Scientist: The target is a DUF6916 domain-containing protein from Xanthomonadales, possibly just one domain of it: MNIAIHEISADTFANLGDGTIDIARADGSRLSLRLHGVSPLGAHGPRPVPPFSAILIAPDGTQLAQGVYALEHPTLGQLELFLVPIAPKDGQPAYEIVFN

The starting binder is an antibody Fv, numbered sequentially along each chain: VH: EVQLVESGGGLVQPGGSLRLSCAASGFGYGFYLDSWVRQAPGKGLEWVASILEQFGYTDYADSVKGRFTISADTSKNTAYLQMNSLRAEDTAVYYCARLELPPNAITLWGQGTLVTVSS VL: DIQMTQSPSSLSASVGDRVTITCRASQDVYNYLAWYQQKPGKAPKLLIYSASSLQSGVPSRFSGSGSGTDFTLTISSLQPEDFATYYCQQSFYLRLTFGQGTKVEIK

This is the structural model for those sequences.
Amino acid sequence: MNIAIHEISADTFANLGDGTIDIARADGSRLSLRLHGVSPLGAHGPRPVPPFSAILIAPDGTQLAQGVYALEHPTLGQLELFLVPIAPKDGQPAYEIVFN
Amino acid sequence: EVQLVESGGGLVQPGGSLRLSCAASGFGYGFYLDSWVRQAPGKGLEWVASILEQFGYTDYADSVKGRFTISADTSKNTAYLQMNSLRAEDTAVYYCARLELPPNAITLWGQGTLVTVSS
Amino acid sequence: DIQMTQSPSSLSASVGDRVTITCRASQDVYNYLAWYQQKPGKAPKLLIYSASSLQSGVPSRFSGSGSGTDFTLTISSLQPEDFATYYCQQSFYLRLTFGQGTKVEIK
Repeated sequence: MNIAIHEISADTFANLGDGTIDIARADGSRLSLRLHGVSPLGAHGPRPVPPFSAILIAPDGTQLAQGVYALEHPTLGQLELFLVPIAPKDGQPAYEIVFN
Repeated sequence: EVQLVESGGGLVQPGGSLRLSCAASGFGYGFYLDSWVRQAPGKGLEWVASILEQFGYTDYADSVKGRFTISADTSKNTAYLQMNSLRAEDTAVYYCARLELPPNAITLWGQGTLVTVSS
Repeated sequence: DIQMTQSPSSLSASVGDRVTITCRASQDVYNYLAWYQQKPGKAPKLLIYSASSLQSGVPSRFSGSGSGTDFTLTISSLQPEDFATYYCQQSFYLRLTFGQGTKVEIK
């Protein structure tokens, strides 16, 4: 099932079953990211749901630069989202997705 | 071929404002950051700001944060840099630049527009 | 922010010389490193992306190497038209940062 990006809320991410979401790569490989947390952002954005950010933890050695990636989850379906690398969390590579 | 053309540069007094425009001659394929990069006379390149409007991302160099605002009008294929509270150290040639994602490199540069901040 | 430090800040060389310019990132940027050439009065031009990939239309005497924090741009046989300033730039992180530049002068 593919959820529309305008329908994604902080609760959508907070309620991921196993707390993971995958990047499907062009070579057929998959990279699993683990949800670290979700934070509300300030004023209401252009979407009907309140803005928030999600922090994802990647496996050691992950080398994703800022970019648009295809993410997949059994509940969310397939999404193109902009990931930005941030400072590591607990020594692990970390990424932010902002939903305005 | 897509080309970037800056406009809006000129002479302005300290404390003044200018608005720069970066018009693209067509839509590129894929995703990209529209960026402003400046170069003071005789100096190196300094990133100023970037925008990826579709995802609501903007960011600024610390030297301009709070004074400059980057924006985009996708219907006009144009990015803007609003520069307020200008200082002498803002004097530079301002380039618009398009960083493609991938390959995460600036593949398009405009010709540059000169901003001079002087009494 | 990621600091990008180039060496040397300037150099002089003769036509035909092998020229090497280095770039060091303050943090791991993996292979997300680009090199640009800028001639006086002109906009920069992309030479190398992804640390070692040659941009279309760039002469094969230019090459890039390195990964992580240490990168090198090499001109295998310097030509008169290679008089320019060269910049490295990381694009792994959102806030783009450039090296200070290396000015190459022809003797």

Where do they meet?

Colleague: The light-chain loops cover the target's Q63 to Q66 and P85, while the heavy-chain loops lie mainly across strands bearing V68, F82, V84 and V98. Both chains reach the target's Q66 and F82. All structures and outcomes here are computed, with no experimental measurement behind them.

Scientist: Light-chain F92 rests against the target's Q63, L64, A65 and P85, with a backbone hydrogen bond to Q66. Could F to M at position 92 cost the binder some grip?

Colleague: No, the predicted grip stays about the same. Methionine keeps everything except Q63, so another sizeable nonpolar side chain seems to serve.

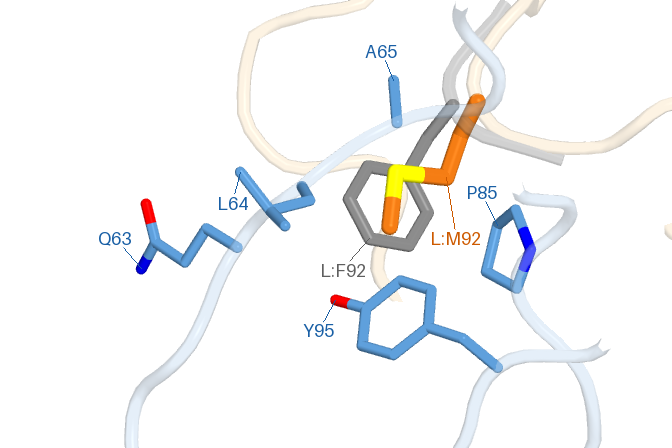
Light-chain F to M at position 92 near Q63, L64, A65 and P85, with the old side chain gray, the new orange and target residues blue. These views use one predicted model apiece and draw its polar contacts as dashes; the description keeps to bonds found in a majority of the models.

Scientist: Light-chain Y30 touches the target's Q63. How does Y to R at position 30 fare against the running best?

Colleague: Worse, in the prediction. Arginine still touches Q63 and hydrogen-bonds to its backbone, but heavy-chain L101 loses the target's Q66. An exposed hydrogen bond may be poor compensation for a ring.

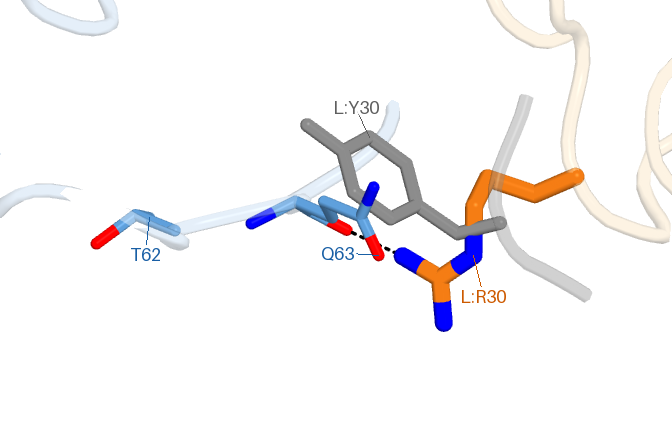
Light-chain Y to R at position 30, beside the target's T62 and Q63.

Scientist: Heavy-chain F55 covers the target's V68, E80, L81 and F82. Should I expect F to L at position 55 to boost binding?

Colleague: No, expect little change. Leucine trades F82 for I5, and heavy-chain L101 loses Q66, while heavy-chain G56 and T58 form new hydrogen bonds with the target's N100. Gains and losses may cancel.

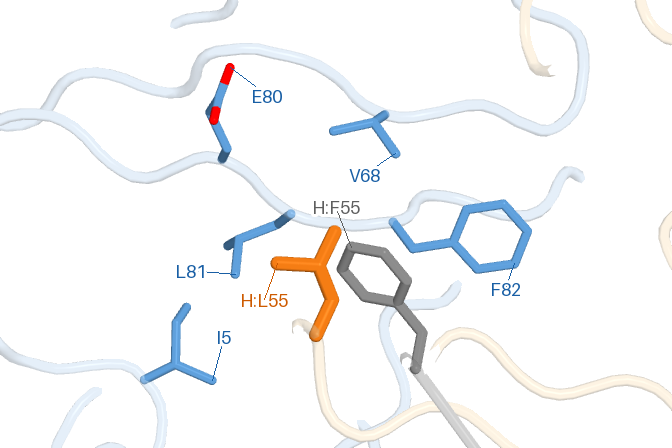
Heavy-chain F to L at position 55, with the target's I5, V68, E80, L81 and F82.

Scientist: Light-chain L94 meets the target's Q66, F82 and V84. With L to V at position 94, would the complex be more or less stable?

Colleague: More stable, as modelled, so this becomes the running best. Valine touches the same three residues, leaving the gain unexplained by contacts. Perhaps the shorter side chain fits with less strain.

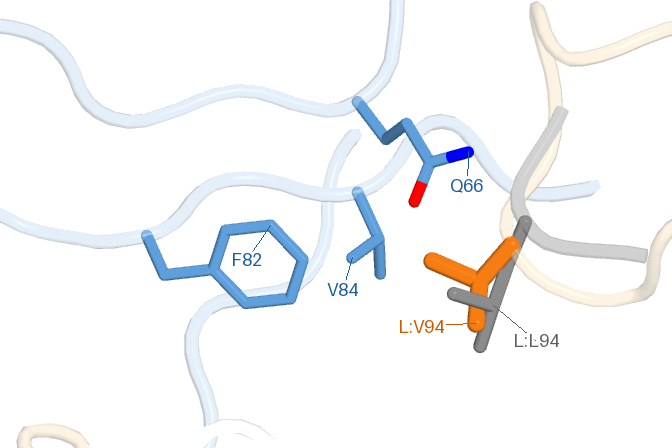
Light-chain L to V at position 94, with the target's Q66, F82 and V84.

Scientist: Heavy-chain Y57 lies on the target's F82, V84 and V98. Could Y to D at position 57 loosen the grip?

Colleague: No, the computed grip holds about level. Aspartate retains only F82, and light-chain V94 loses its F82 contact. The ring's packing appears dispensable, though nothing here argues for keeping the mutation.

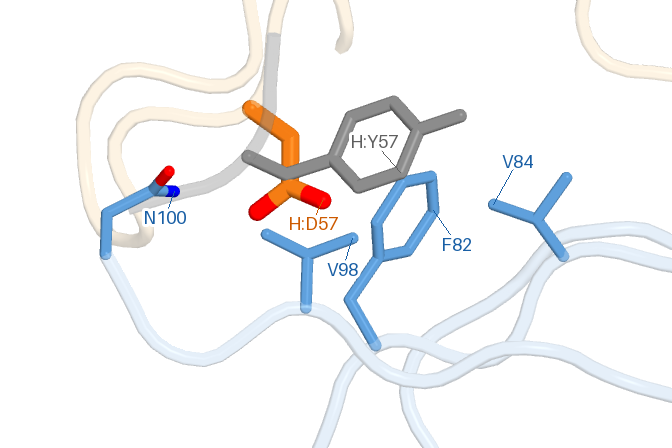
Heavy-chain Y to D at position 57, with the target's F82, V84, V98 and N100.

Scientist: Heavy-chain N104 hydrogen-bonds to the backbone of the target's Q66. How does the variant with N to T at position 104 compare?

Colleague: It is predicted to fare worse. Threonine makes no lasting contact, although heavy-chain P103 now touches the target's A65. It is probably too short to supply the hydrogen bond.

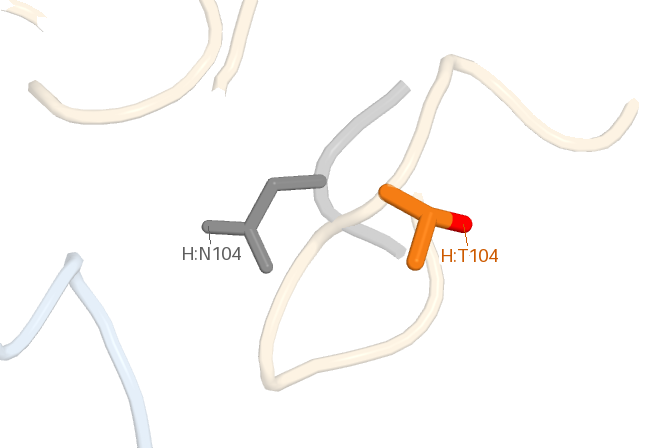
Heavy-chain N to T at position 104, with the old binder laid onto the new pose and no target residue close enough to draw.

Scientist: Heavy-chain G56 has only a backbone hydrogen bond to the target's N100. Should I expect a boost from G to M at position 56?

Colleague: Yes, a boost is predicted, and the mutation joins the running best. Methionine preserves that bond and reaches the target's P46 and R47. Its flexible side chain probably buries loop surface that glycine leaves uncovered.

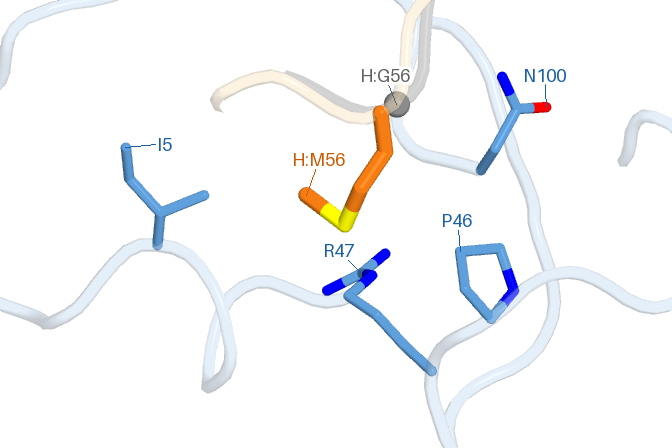
Heavy-chain G to M at position 56, with the target's I5, P46, R47 and N100.

Scientist: Back to heavy-chain N104 and its bond to the target's Q66 backbone. Would N to Q at position 104 make the complex more or less stable?

Colleague: More stable in the prediction, and it is carried forward too. Glutamine keeps the bond and also leans on the target's A65. One extra methylene seems to add packing while preserving the amide that threonine lacks.

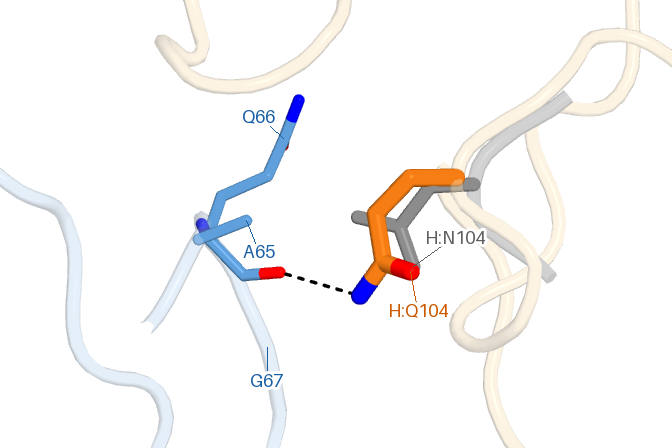
Heavy-chain N to Q at position 104, with the target's A65, Q66 and G67.

Scientist: Heavy-chain L101 sits against the target's Q66 and F82. Could L to F at position 101 cost some grip?

Colleague: Yes, the modelled grip loosens. Phenylalanine touches Q66 and G67 but leaves F82, as does heavy-chain L33. The ring may be the wrong shape for this space.

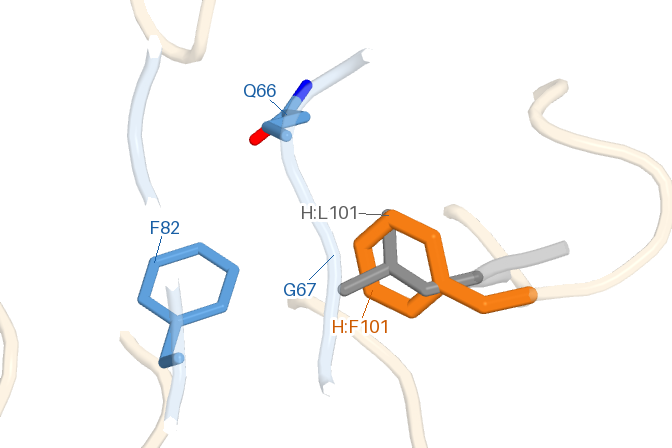
Heavy-chain L to F at position 101, with the target's Q66, G67 and F82.

Scientist: Heavy-chain P103 has no persistent target contact in the running best. How does P to I at position 103 fare?

Colleague: Far worse, by prediction. Isoleucine makes no steady contact either, while heavy-chain M56 loses the target's P46 and light-chain Y93 loses its backbone bond to Q66. Proline's rigidity may hold the loop in a shape the wider interface depends on.

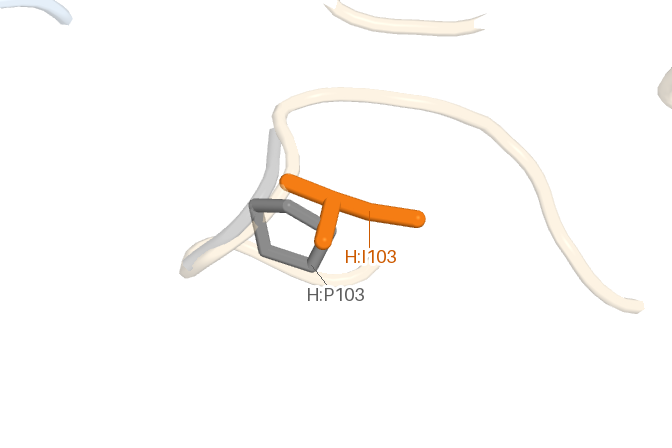
Heavy-chain P to I at position 103, with no target residue near enough to draw.

Scientist: Light-chain Y93 has that bond to Q66 and touches the target's P85. Should I expect Y to D at position 93 to help binding?

Colleague: No, expect about the same. Aspartate keeps the bond but loses P85, and light-chain F92 slips off Q63. The backbone seems to matter more here than the side chain.

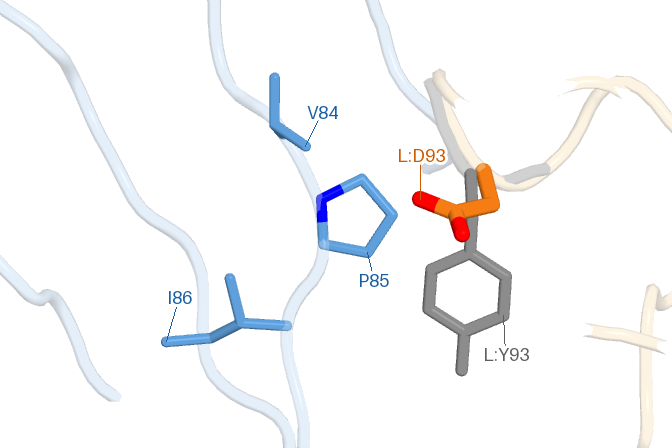
Light-chain Y to D at position 93, with the target's V84, P85 and I86.

Scientist: Light-chain F92 still spans the target's Q63 to A65 and P85, and bonds to Q66. Would F to R at position 92 make the complex more or less stable?

Colleague: Much less stable, as computed. Arginine retains only the backbone bond, though light-chain Y32 gains a hydrogen bond to the target's Q63 backbone. Unlike methionine, a charged side chain apparently cannot settle on this largely nonpolar patch.

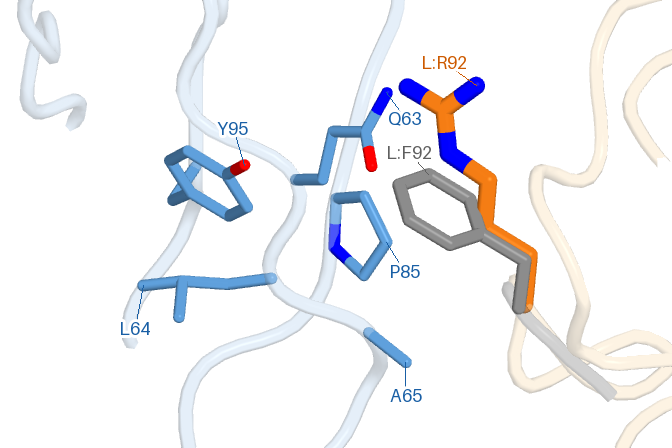
Light-chain F to R at position 92, with the target's Q63, L64, A65 and P85.

Scientist: Heavy-chain L52 touches the target's F82. Could L to V at position 52 weaken the grip?

Colleague: Yes, the predicted grip weakens. Valine still reaches F82, but heavy-chain L101 loses it and heavy-chain F55 loses the I5 contact it has by now. Leucine's length may help position those neighbors.

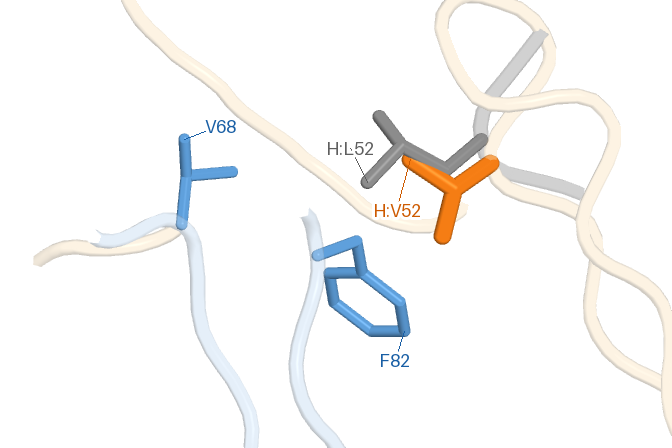
Heavy-chain L to V at position 52, with the target's V68 and F82.

Scientist: Heavy-chain L99 only grazes the target's Q66. How does L to H at position 99 compare with the running best?

Colleague: It is predicted to fare far worse. Histidine also just brushes Q66, so the contacts offer no explanation. A polar ring might disturb the packing at the base of the loop.

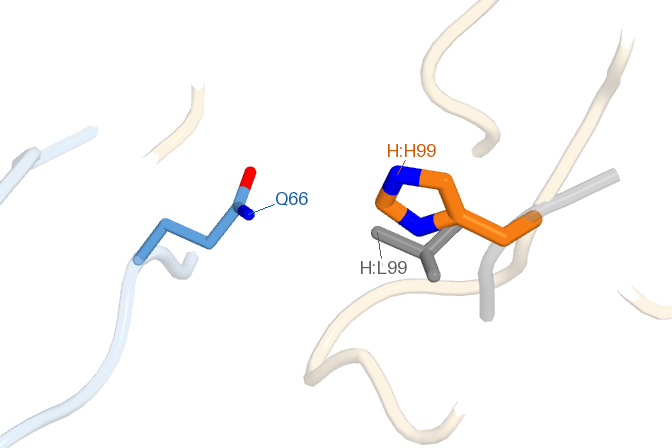
Heavy-chain L to H at position 99, near the target's Q66.

Scientist: Heavy-chain L33 rests on the target's F82. Should I expect L to W at position 33 to boost binding?

Colleague: No, expect a decline. Tryptophan keeps F82 and hydrogen-bonds to Q66, but heavy-chain L101 loses its packing on Q66 and light-chain Y93 its bond there. The bulky ring probably displaces better interactions.

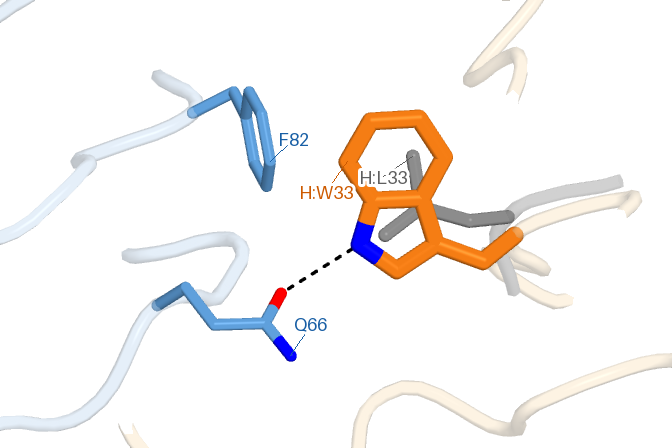
Heavy-chain L to W at position 33, with the target's Q66 and F82.

Scientist: Heavy-chain L101 still bridges the target's Q66 and F82. With L to V at position 101, is the complex more or less stable?

Colleague: Much less stable in the prediction, with no reliable binding arrangement from which to read contacts. Since phenylalanine also does worse, this position seems to need leucine's particular reach and shape.

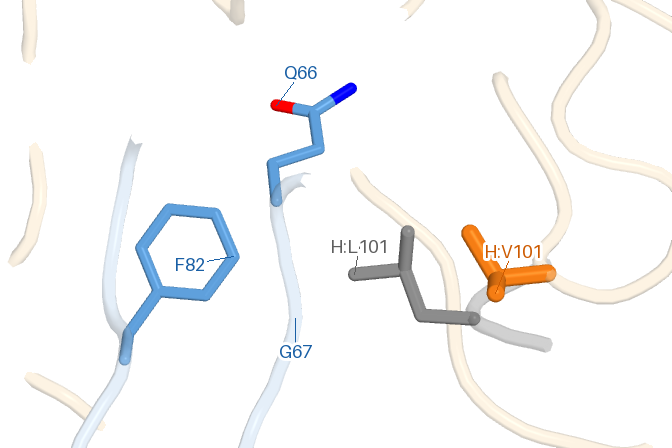
Heavy-chain L to V at position 101, with the target's Q66, G67 and F82.

Scientist: Take light-chain F92 again, on the target's Q63 to A65 and P85 and bonded to Q66. Could F to G at position 92 cost some grip?

Colleague: Yes, the modelled grip loosens greatly. Glycine keeps just the backbone bond, and heavy-chain L101 and light-chain Y93 both let go of Q66. As with arginine, that bond appears insufficient without nonpolar packing beside it.

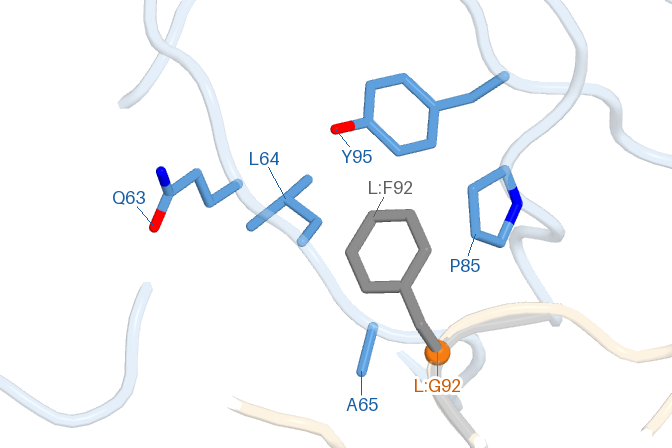
Light-chain F to G at position 92, with the target's Q63, L64, A65 and P85.

Scientist: Light-chain Y93 still touches the target's P85 and bonds to Q66. How does Y to F at position 93 fare?

Colleague: About equally, as predicted, so tyrosine stays. Phenylalanine keeps both interactions, suggesting that the hydroxyl adds little.

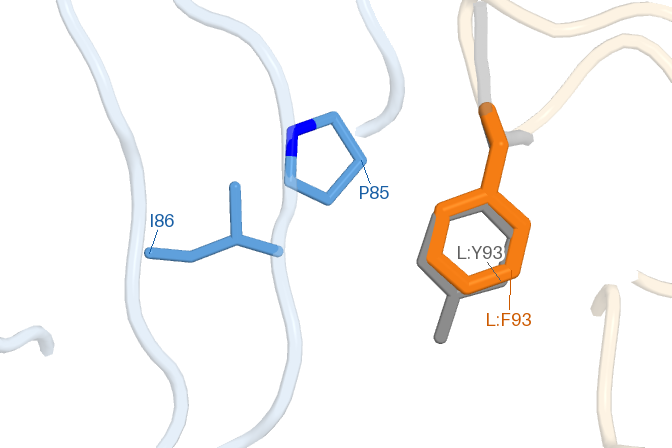
Light-chain Y to F at position 93, with the target's P85 and I86.

Scientist: Which design comes out best overall?

Colleague: The one with light-chain L to V at position 94, heavy-chain G to M at position 56 and heavy-chain N to Q at position 104. It is predicted to be far better than the start, with a confidently modelled interface.

Its sequences are: VH: EVQLVESGGGLVQPGGSLRLSCAASGFGYGFYLDSWVRQAPGKGLEWVASILEQFMYTDYADSVKGRFTISADTSKNTAYLQMNSLRAEDTAVYYCARLELPPQAITLWGQGTLVTVSS VL: DIQMTQSPSSLSASVGDRVTITCRASQDVYNYLAWYQQKPGKAPKLLIYSASSLQSGVPSRFSGSGSGTDFTLTISSLQPEDFATYYCQQSFYVRLTFGQGTKVEIK

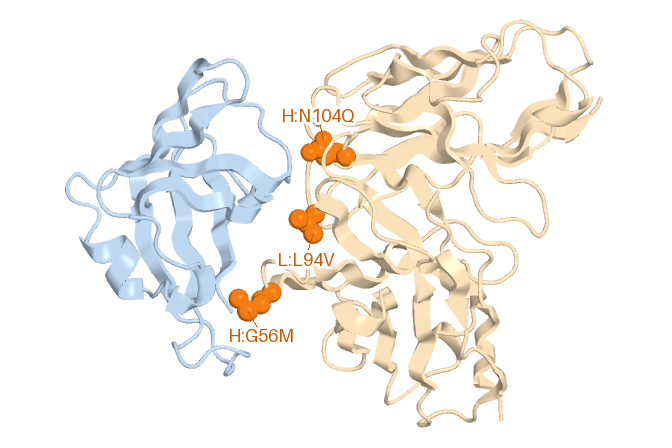
The whole final complex, with the target pale blue, the binder pale orange and side chains that differ from the start as orange spheres.

Scientist: So what does this target want from a binder?

Colleague: The predictions favor hydrogen bonds around the target's Q66, supplied by the backbone of light-chain positions 91 to 93 and by heavy-chain Q104, whose long amide side chain also covers A65. Around the target's F82, they favor well-fitted aliphatic residues: leucine at heavy-chain 33, 52 and 101, and valine at light-chain 94. Light-chain 92 needs a large nonpolar side chain over L64, A65 and P85, and methionine at heavy-chain 56 extends the interface to P46 and R47.

Heavy-chain 55 and 57 and light-chain 93 tolerate the substitutions tried. Heavy-chain L99 and P103 are best kept despite their scant contact. The predictions argue against large rings at heavy-chain 33 or 101, shorter side chains at heavy-chain 52, 101 or 104, arginine at light-chain 30, and arginine or glycine at light-chain 92.